# Reading a nanobody interface one mutation at a time

The target is a DUF2158 domain-containing protein from Methylobacteriaceae.

Target sequence: MKSPGYTVEEVAAGQFVVRVGSEVAGYISEDGEHPGIWVNEDPNGRLMGRSATREQGAEFLAAWFGAKDET

Starting nanobody sequence: EVQLLESGGGEVQPGGSLRLSCAASGFTISDYLMSWYRQAPGKQREWVSEINSYGYTFYAESVKGRFTISRDNAKNTLYLQMSSLRAEDTAVYYCAKASSYTRGDHKLHWGQGTLVTVKP

The predicted pose of the binder on its target:
Amino acid sequence: MKSPGYTVEEVAAGQFVVRVGSEVAGYISEDGEHPGIWVNEDPNGRLMGRSATREQGAEFLAAWFGAKDET
Amino acid sequence: EVQLLESGGGEVQPGGSLRLSCAASGFTISDYLMSWYRQAPGKQREWVSEINSYGYTFYAESVKGRFTISRDNAKNTLYLQMSSLRAEDTAVYYCAKASSYTRGDHKLHWGQGTLVTVKP
Repeated sequence: MKSPGYTVEEVAAGQFVVRVGSEVAGYISEDGEHPGIWVNEDPNGRLMGRSATREQGAEFLAAWFGAKDET
Repeated sequence: EVQLLESGGGEVQPGGSLRLSCAASGFTISDYLMSWYRQAPGKQREWVSEINSYGYTFYAESVKGRFTISRDNAKNTLYLQMSSLRAEDTAVYYCAKASSYTRGDHKLHWGQGTLVTVKP
């Protein structure tokens, strides 16, 4: 069974928070100039990359958040 | 002054390979998210790939496994290695710099583009 490693919560219209456990892993919003593309930010609002779906963005942020602790 | 100068485009047969380069000046590319986009005739500009300041790479589904984004920080240059090229990859390819910015700022600086033509 595959457990989700993150949660996604809409905190404002079109803005989503991604959490790993109780910690914020980052934020996702739709790119206003490129509809259908999602912008992924770290917890400090730094642009981390784009993804074709919100789900891909959340998966990236969760994975990145977990991996940065291993360095 | 931020400048992005693409090169490496050209004509290639299906299955062929090309490496695109984007020489950057006016900023350090390793500090920013750097991207490749493309625009085919009659279509909207399409996101292709990007690499962030941490070195993580992202690809559109249509190019995963065939394209590789990389950078050479010493030369301040972004690359897109394209392999297994297909007719649908024909487009003008653009290098883009994202701002390192506050939440909600999605502004991109664009290069002039380099044409890639995959002839059947």

All structures and binding effects described here are computed predictions, not measurements.

## 1. F58N

F58N, in the binder's CDR2, is expected to reduce affinity. In the parent, the best design so far, Phe58 lies against target Met48, Gly49 and Phe60. With asparagine, the binder cannot be placed reliably. A small polar amide is probably a poor substitute for a ring on this hydrophobic patch, and Phe58 stays.

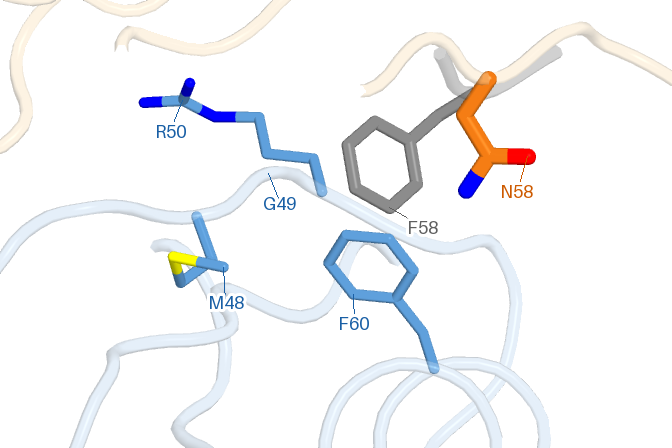
F58N beside target Met48, Gly49, Arg50 and Phe60, with the old side chain in gray, the new one in orange and target residues in blue. Throughout, dashed lines are the polar contacts of just the one model drawn; only those that persist from model to model count as bonds in the text.

## 2. R103M

Predicted affinity decreases with R103M in CDR3. The parent's Arg103 rests against target Tyr27 and Glu41 and forms a salt bridge with the latter. Methionine keeps a long, flexible chain but has no charge, and the candidate's binding geometry is uncertain. Loss of the charge pair is a plausible cause, and arginine is retained.

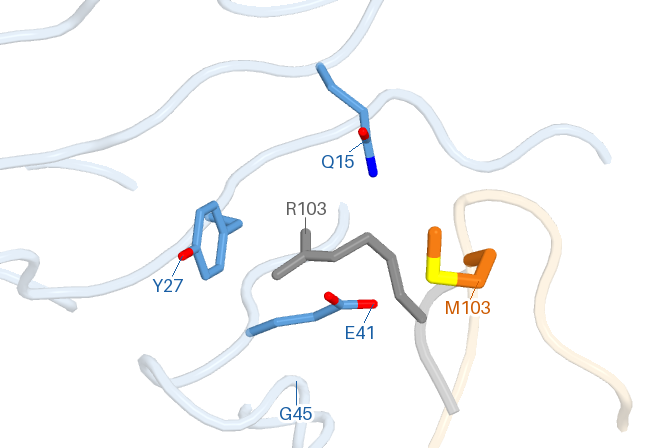
R103M with target Gln15, Tyr27, Glu41 and Gly45.

## 3. H106Y

H106Y leaves predicted binding essentially unchanged. In CDR3, His106 contacts target Val39, whereas tyrosine meets target Leu47. Elsewhere, binder Asn52 loses its packing against target Met48. The gains and losses may simply cancel, and the mutation is not carried forward.

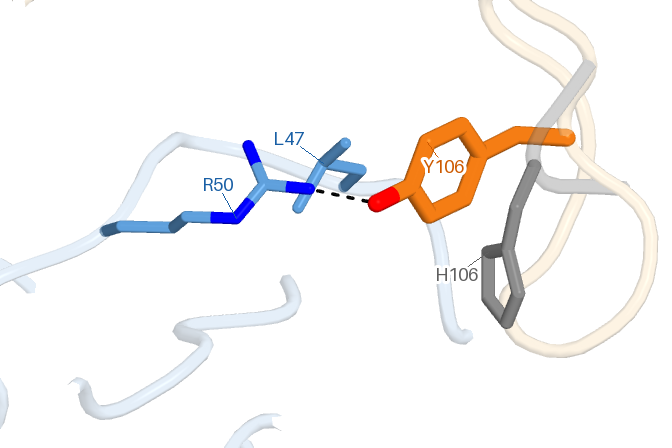
H106Y near target Leu47 and Arg50, with the parent overlaid on the candidate's pose.

## 4. S53L

With S53L in CDR2, predicted binding is reduced. Binder Ser53 only grazes target Arg46, and the leucine candidate yields no dependable complex. So slight a contact does not explain the result, although the extra bulk might disturb the loop. The parent keeps serine.

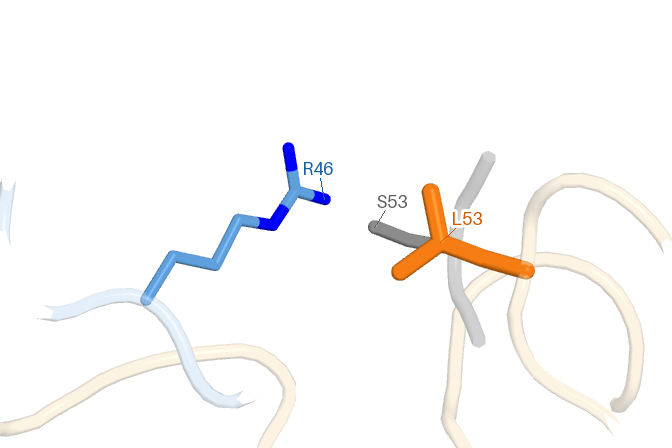
S53L next to target Arg46.

## 5. N52I

The modelled interface deteriorates with N52I. In the parent's CDR2, Asn52 sits against target Met48 and hydrogen-bonds to its backbone. Isoleucine is similar in size, but its branched hydrocarbon side chain cannot make that bond, which may be why no convincing pose emerges. Asn52 remains.

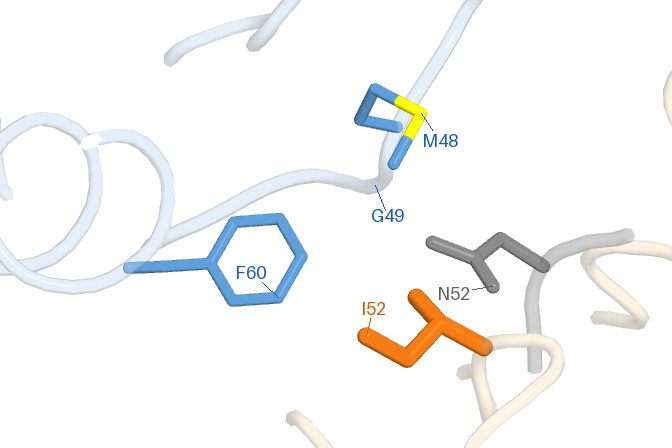
N52I with target Met48, Gly49 and Phe60.

## 6. S100T

S100T, in CDR3, has no clear effect on predicted affinity. Ser100 has no consistent partner, while Thr100 makes a main-chain hydrogen bond with the backbone of target Leu47. Binder Thr102 also gains packing against that leucine and hydrogen bonds to target Glu41 and the Gly45 backbone, but binder Arg103 loses its packing against Glu41. Added contacts need not add up to an advantage, and the parent stands.

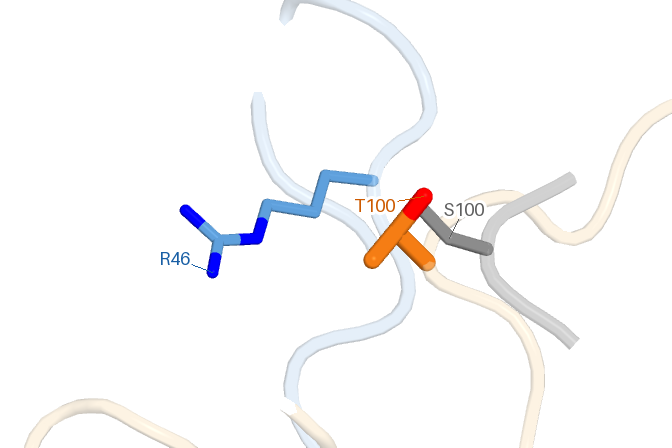
S100T near target Arg46.

## 7. Y54I

Y54I lowers predicted affinity. Tyr54 of CDR2 nestles against target Met48 and Trp64, whose sulfur and indole ring are both good partners for an aromatic side chain. The isoleucine candidate has no well-defined bound arrangement and is set aside. Hydrophobicity alone seems insufficient here.

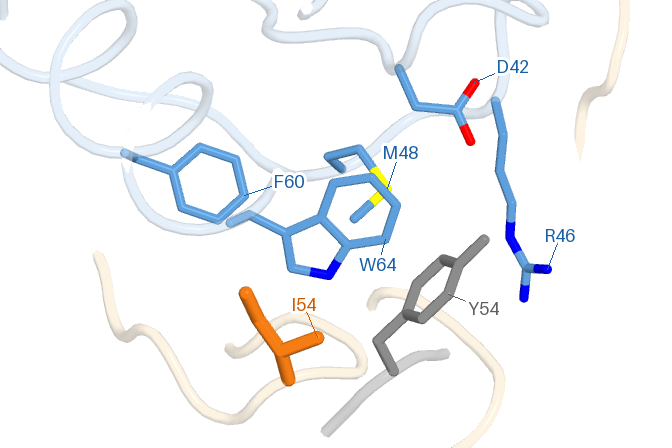
Y54I among target Asp42, Arg46, Met48, Phe60 and Trp64.

## 8. Y54Q

Predicted binding is also reduced by Y54Q. Glutamine offers length and hydrogen bonding, but lacks the broad face that binder Tyr54 presents to target Met48 and Trp64, and its own contacts cannot be assigned with confidence. Together with Y54I, this suggests that the ring matters. Tyrosine is kept.

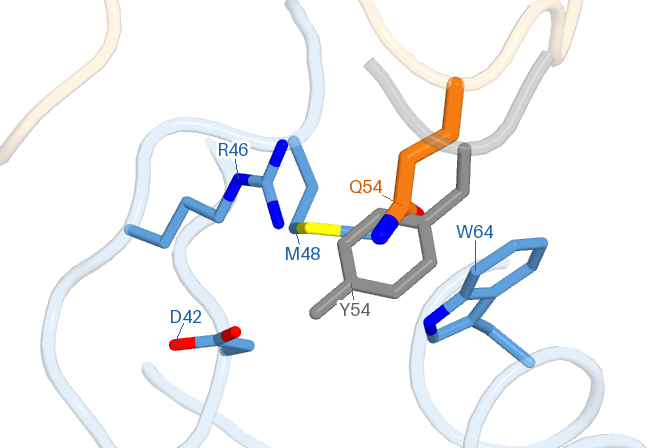
Y54Q with target Asp42, Arg46, Met48 and Trp64.

## 9. E50Y

E50Y, at the start of CDR2, is expected to reduce affinity. Binder Glu50 lies along target Gly49 and Arg50, hydrogen-bonding to the arginine's backbone and forming a salt bridge with its side chain. Tyrosine gives no trustworthy pose, probably because a bulky neutral ring cannot fill both polar roles. The parent is unchanged.

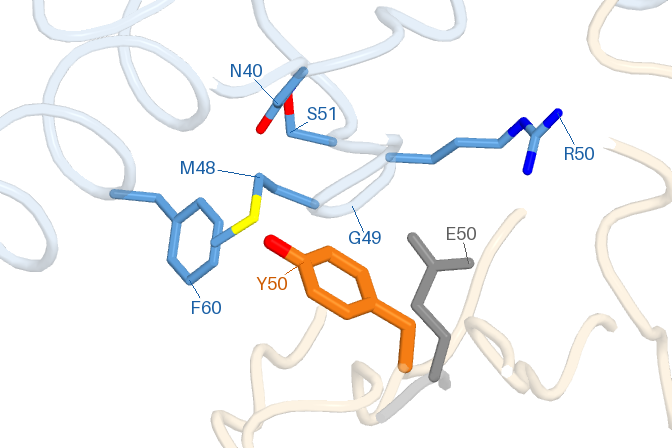
E50Y amid target Asn40, Met48, Gly49, Arg50, Ser51 and Phe60.

## 10. E50M

Predicted affinity falls with E50M as well. Methionine is much closer to glutamate in shape, yet the complex is again unresolved. This points to the missing carboxylate and its bonds with target Arg50, more than to crowding, as the likely problem. The binder retains Glu50.

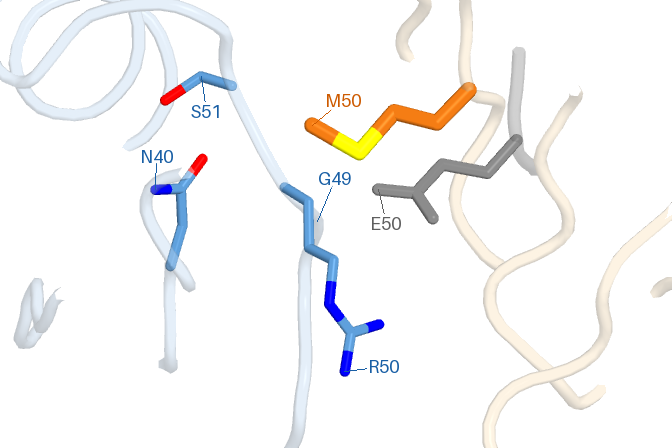
E50M beside target Asn40, Gly49, Arg50 and Ser51.

## 11. N52Y

N52Y worsens the modelled interface and is not adopted. The short amide of binder Asn52 reaches the backbone of target Met48, whereas the tyrosine candidate cannot be positioned with any certainty. Tyrosine can form hydrogen bonds, but its hydroxyl probably lies too far out to replace this one.

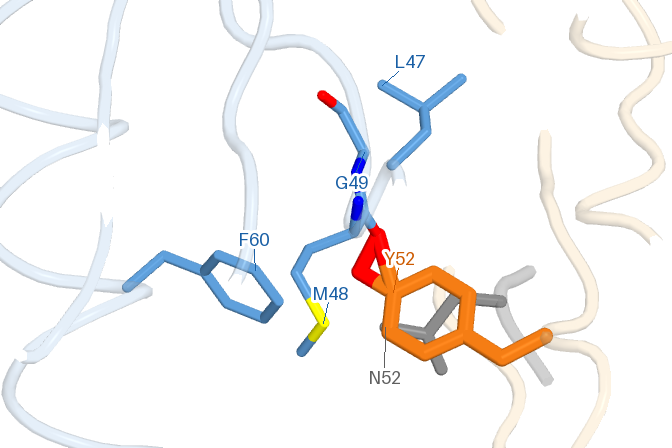
N52Y with target Leu47, Met48, Gly49 and Phe60.

## 12. A98L

A98L, in CDR3, is expected to enhance affinity. Ala98 scarcely reaches target Leu47, while leucine packs against it, and binder His106 now does so too. The longer side chain plausibly fills a gap and shields more hydrophobic surface from water. This candidate becomes the parent.

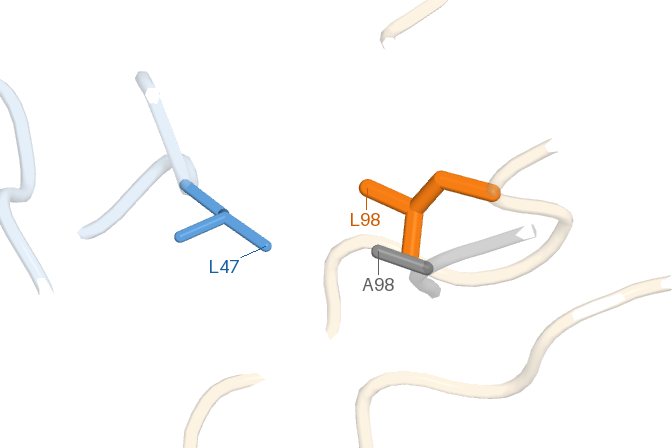
A98L next to target Leu47.

## 13. Y54R

Predicted affinity decreases sharply with Y54R. The binder ring that lay against target Met48 and Trp64 gives way to a flexible, charged chain, and no reliable pose results. Aliphatic, polar and charged replacements have all fared worse, which supports a preference for an aromatic residue. Tyr54 stays.

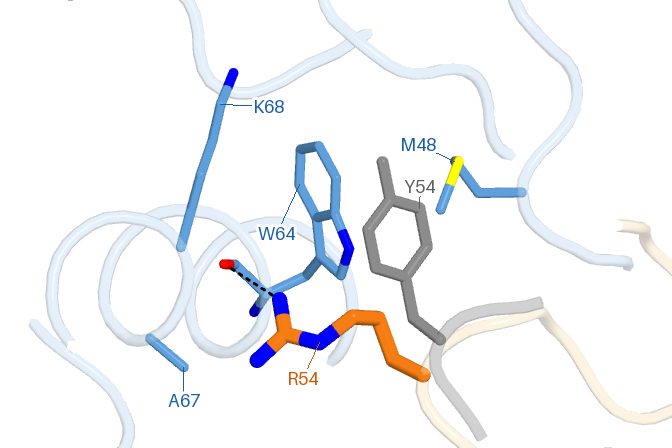
Y54R with target Met48, Trp64, Ala67 and Lys68.

## 14. F58R

F58R greatly reduces predicted binding. In the current parent, Phe58 touches target Met48, Gly49, Arg50 and Phe60. The candidate's geometry is uncertain, but arginine would bring a positive charge onto a largely nonpolar patch beside target Arg50, which is likely to be costly. The mutation is dropped.

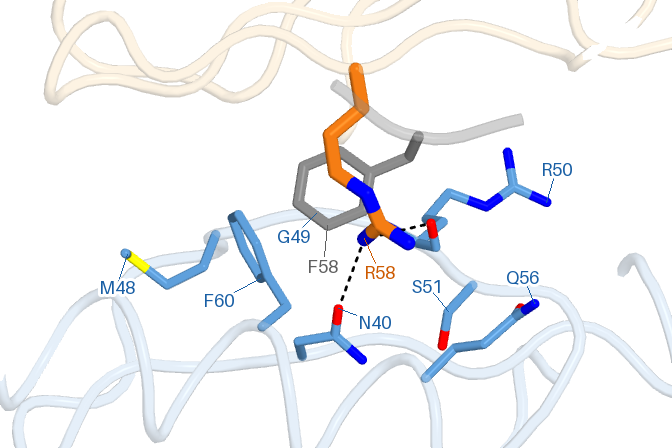
F58R among target Asn40, Met48, Gly49, Arg50, Ser51, Gln56 and Phe60.

## 15. E50H

With E50H, the modelled interface deteriorates badly. Histidine lacks the negative charge that pairs binder Glu50 with target Arg50, and the candidate finds no clear binding mode. Every replacement tried here removes the carboxylate, so that group appears to be what counts. Glutamate is retained.

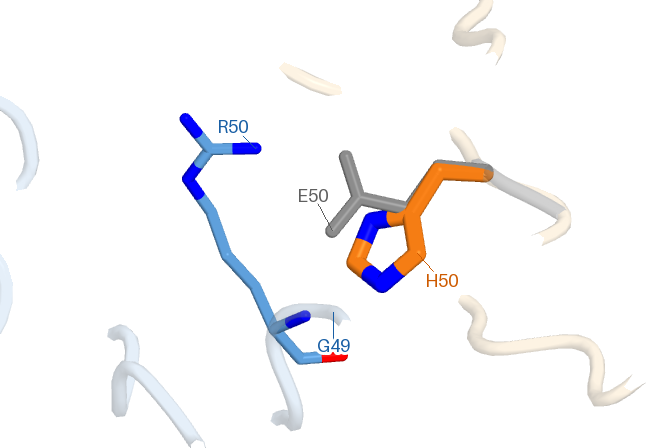
E50H near target Gly49 and Arg50, with the candidate overlaid on the parent's pose.

## 16. L108Y

Predicted affinity increases strongly with L108Y. Leu108, in CDR3, has no lasting contact with the target, while tyrosine hydrogen-bonds to target Arg50. Binder Tyr101 regains the hydrogen bond and packing with target Glu41 that it had in the starting design. Packing is lost between binder Arg103 and target Glu41, and between binder His106 and target Leu47.

Tyrosine's longer reach and polar tip probably suit the arginine, though the shifts along the loop may also contribute. The new parent carries A98L/L108Y.

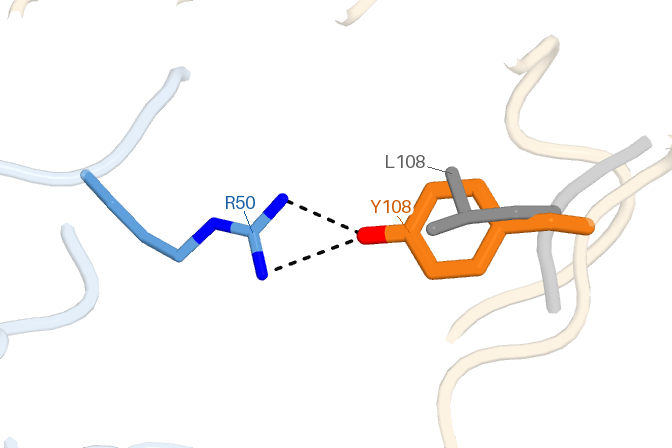
L108Y beside target Arg50.

## 17. H106Y

On this parent, H106Y improves predicted binding. Binder His106 only brushes target Asp31, Glu33 and Leu47, whereas the larger tyrosine ring settles against target Leu47 and Arg50.

The same mutation was neutral in candidate 3, where it met Leu47 without packing against Arg50. Binder Leu98 or Tyr108 may help position the ring, but no candidate separates their roles in this effect. A98L/H106Y/L108Y becomes the parent.

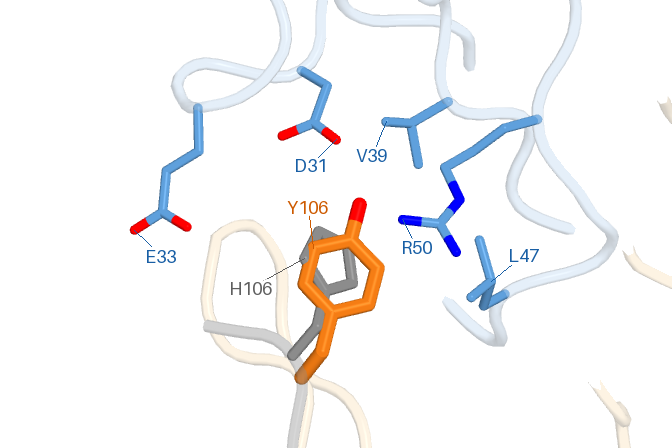
H106Y with target Asp31, Glu33, Val39, Leu47 and Arg50.

## 18. Y101P

Y101P is expected to reduce affinity substantially. Tyr101 of CDR3 hydrogen-bonds to target Glu41 and lies against Glu41, Arg46 and Leu47, while proline makes no persistent contact. Binder Arg103 and Tyr106 gain interactions with Glu41 but lose their packing against target Gln15 and Arg50, respectively. The hydrogen bond from binder Lys64 to target Gln56 also disappears.

Proline both removes the aromatic ring and restricts the backbone, and either could be responsible. Tyr101 is kept.

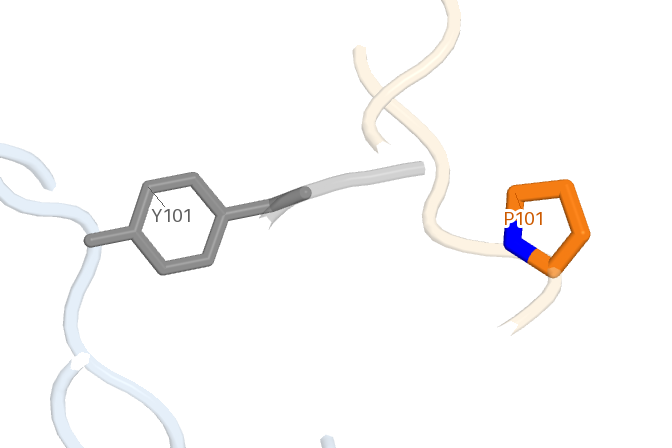
Y101P with the parent overlaid on the candidate's pose and no target residue close enough to draw.

## 19. F58Y

Predicted affinity drops steeply with F58Y. Like phenylalanine, tyrosine contacts target Met48, Gly49, Arg50 and Phe60, and it adds a hydrogen bond to the Met48 backbone. However, binder Glu61 and Tyr106 lose their packing against target Ala52 and Arg50, respectively, and binder Lys64 loses its hydrogen bond to target Gln56.

The local contacts do not explain so large a decline. Accommodating the hydroxyl may shift the binder, or stripping water from it may cost more than the new bond returns. Phe58 remains.

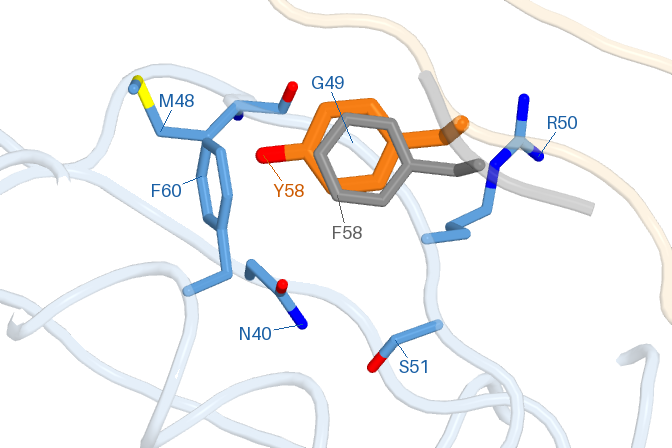
F58Y amid target Asn40, Met48, Gly49, Arg50, Ser51 and Phe60.

## The final design

The best design is candidate 17, A98L/H106Y/L108Y. Its predicted binding is far better than that of the starting nanobody, and its interface is modelled with confidence.

Final sequence: EVQLLESGGGEVQPGGSLRLSCAASGFTISDYLMSWYRQAPGKQREWVSEINSYGYTFYAESVKGRFTISRDNAKNTLYLQMSSLRAEDTAVYYCAKLSSYTRGDYKYHWGQGTLVTVKP

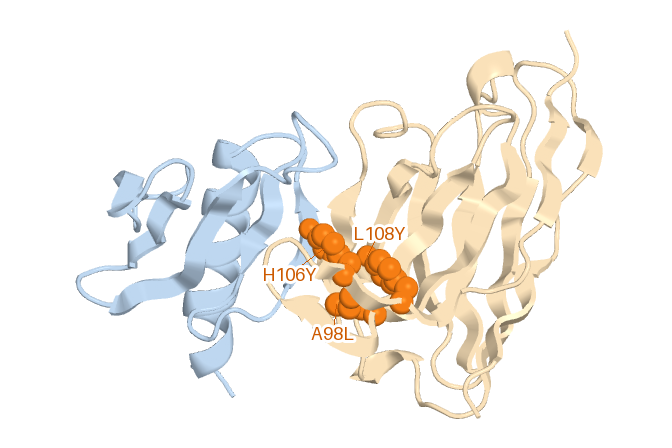
The final complex, with the target in pale blue, the binder in pale orange and the A98L/H106Y/L108Y side chains as orange spheres.

## What this target wants from a binder

The predictions favor a binder that covers the target stretch from Leu47 to Arg50, along with the helix residues Phe60 and Trp64.

In CDR2, they favor a carboxylate at position 50 to pair with target Arg50, and a short amide at 52 to bond with the target's Met48 backbone. Position 54 does best with an aromatic ring against target Met48 and Trp64, and 58 with phenylalanine specifically. Binder Tyr56 also lies against target Phe60 and Trp64, although no candidate tests it.

In CDR3, they favor keeping Tyr101 and a positively charged Arg103 around target Glu41. The predicted gains come from positions with little contact in their parents: leucine at 98 to reach target Leu47, tyrosine at 108 to hydrogen-bond with target Arg50 and, with those in place, tyrosine at 106 to span both target residues.

The predictions argue against neutralizing binder Glu50 or Arg103, putting bulky or hydrophobic residues at 52 or 53, removing the rings at 54 or 58, adding a hydroxyl at 58, or placing proline at 101. Overall, they favor preserving the chemistry of CDR2 while extending CDR3 side chains toward target Leu47 and Arg50.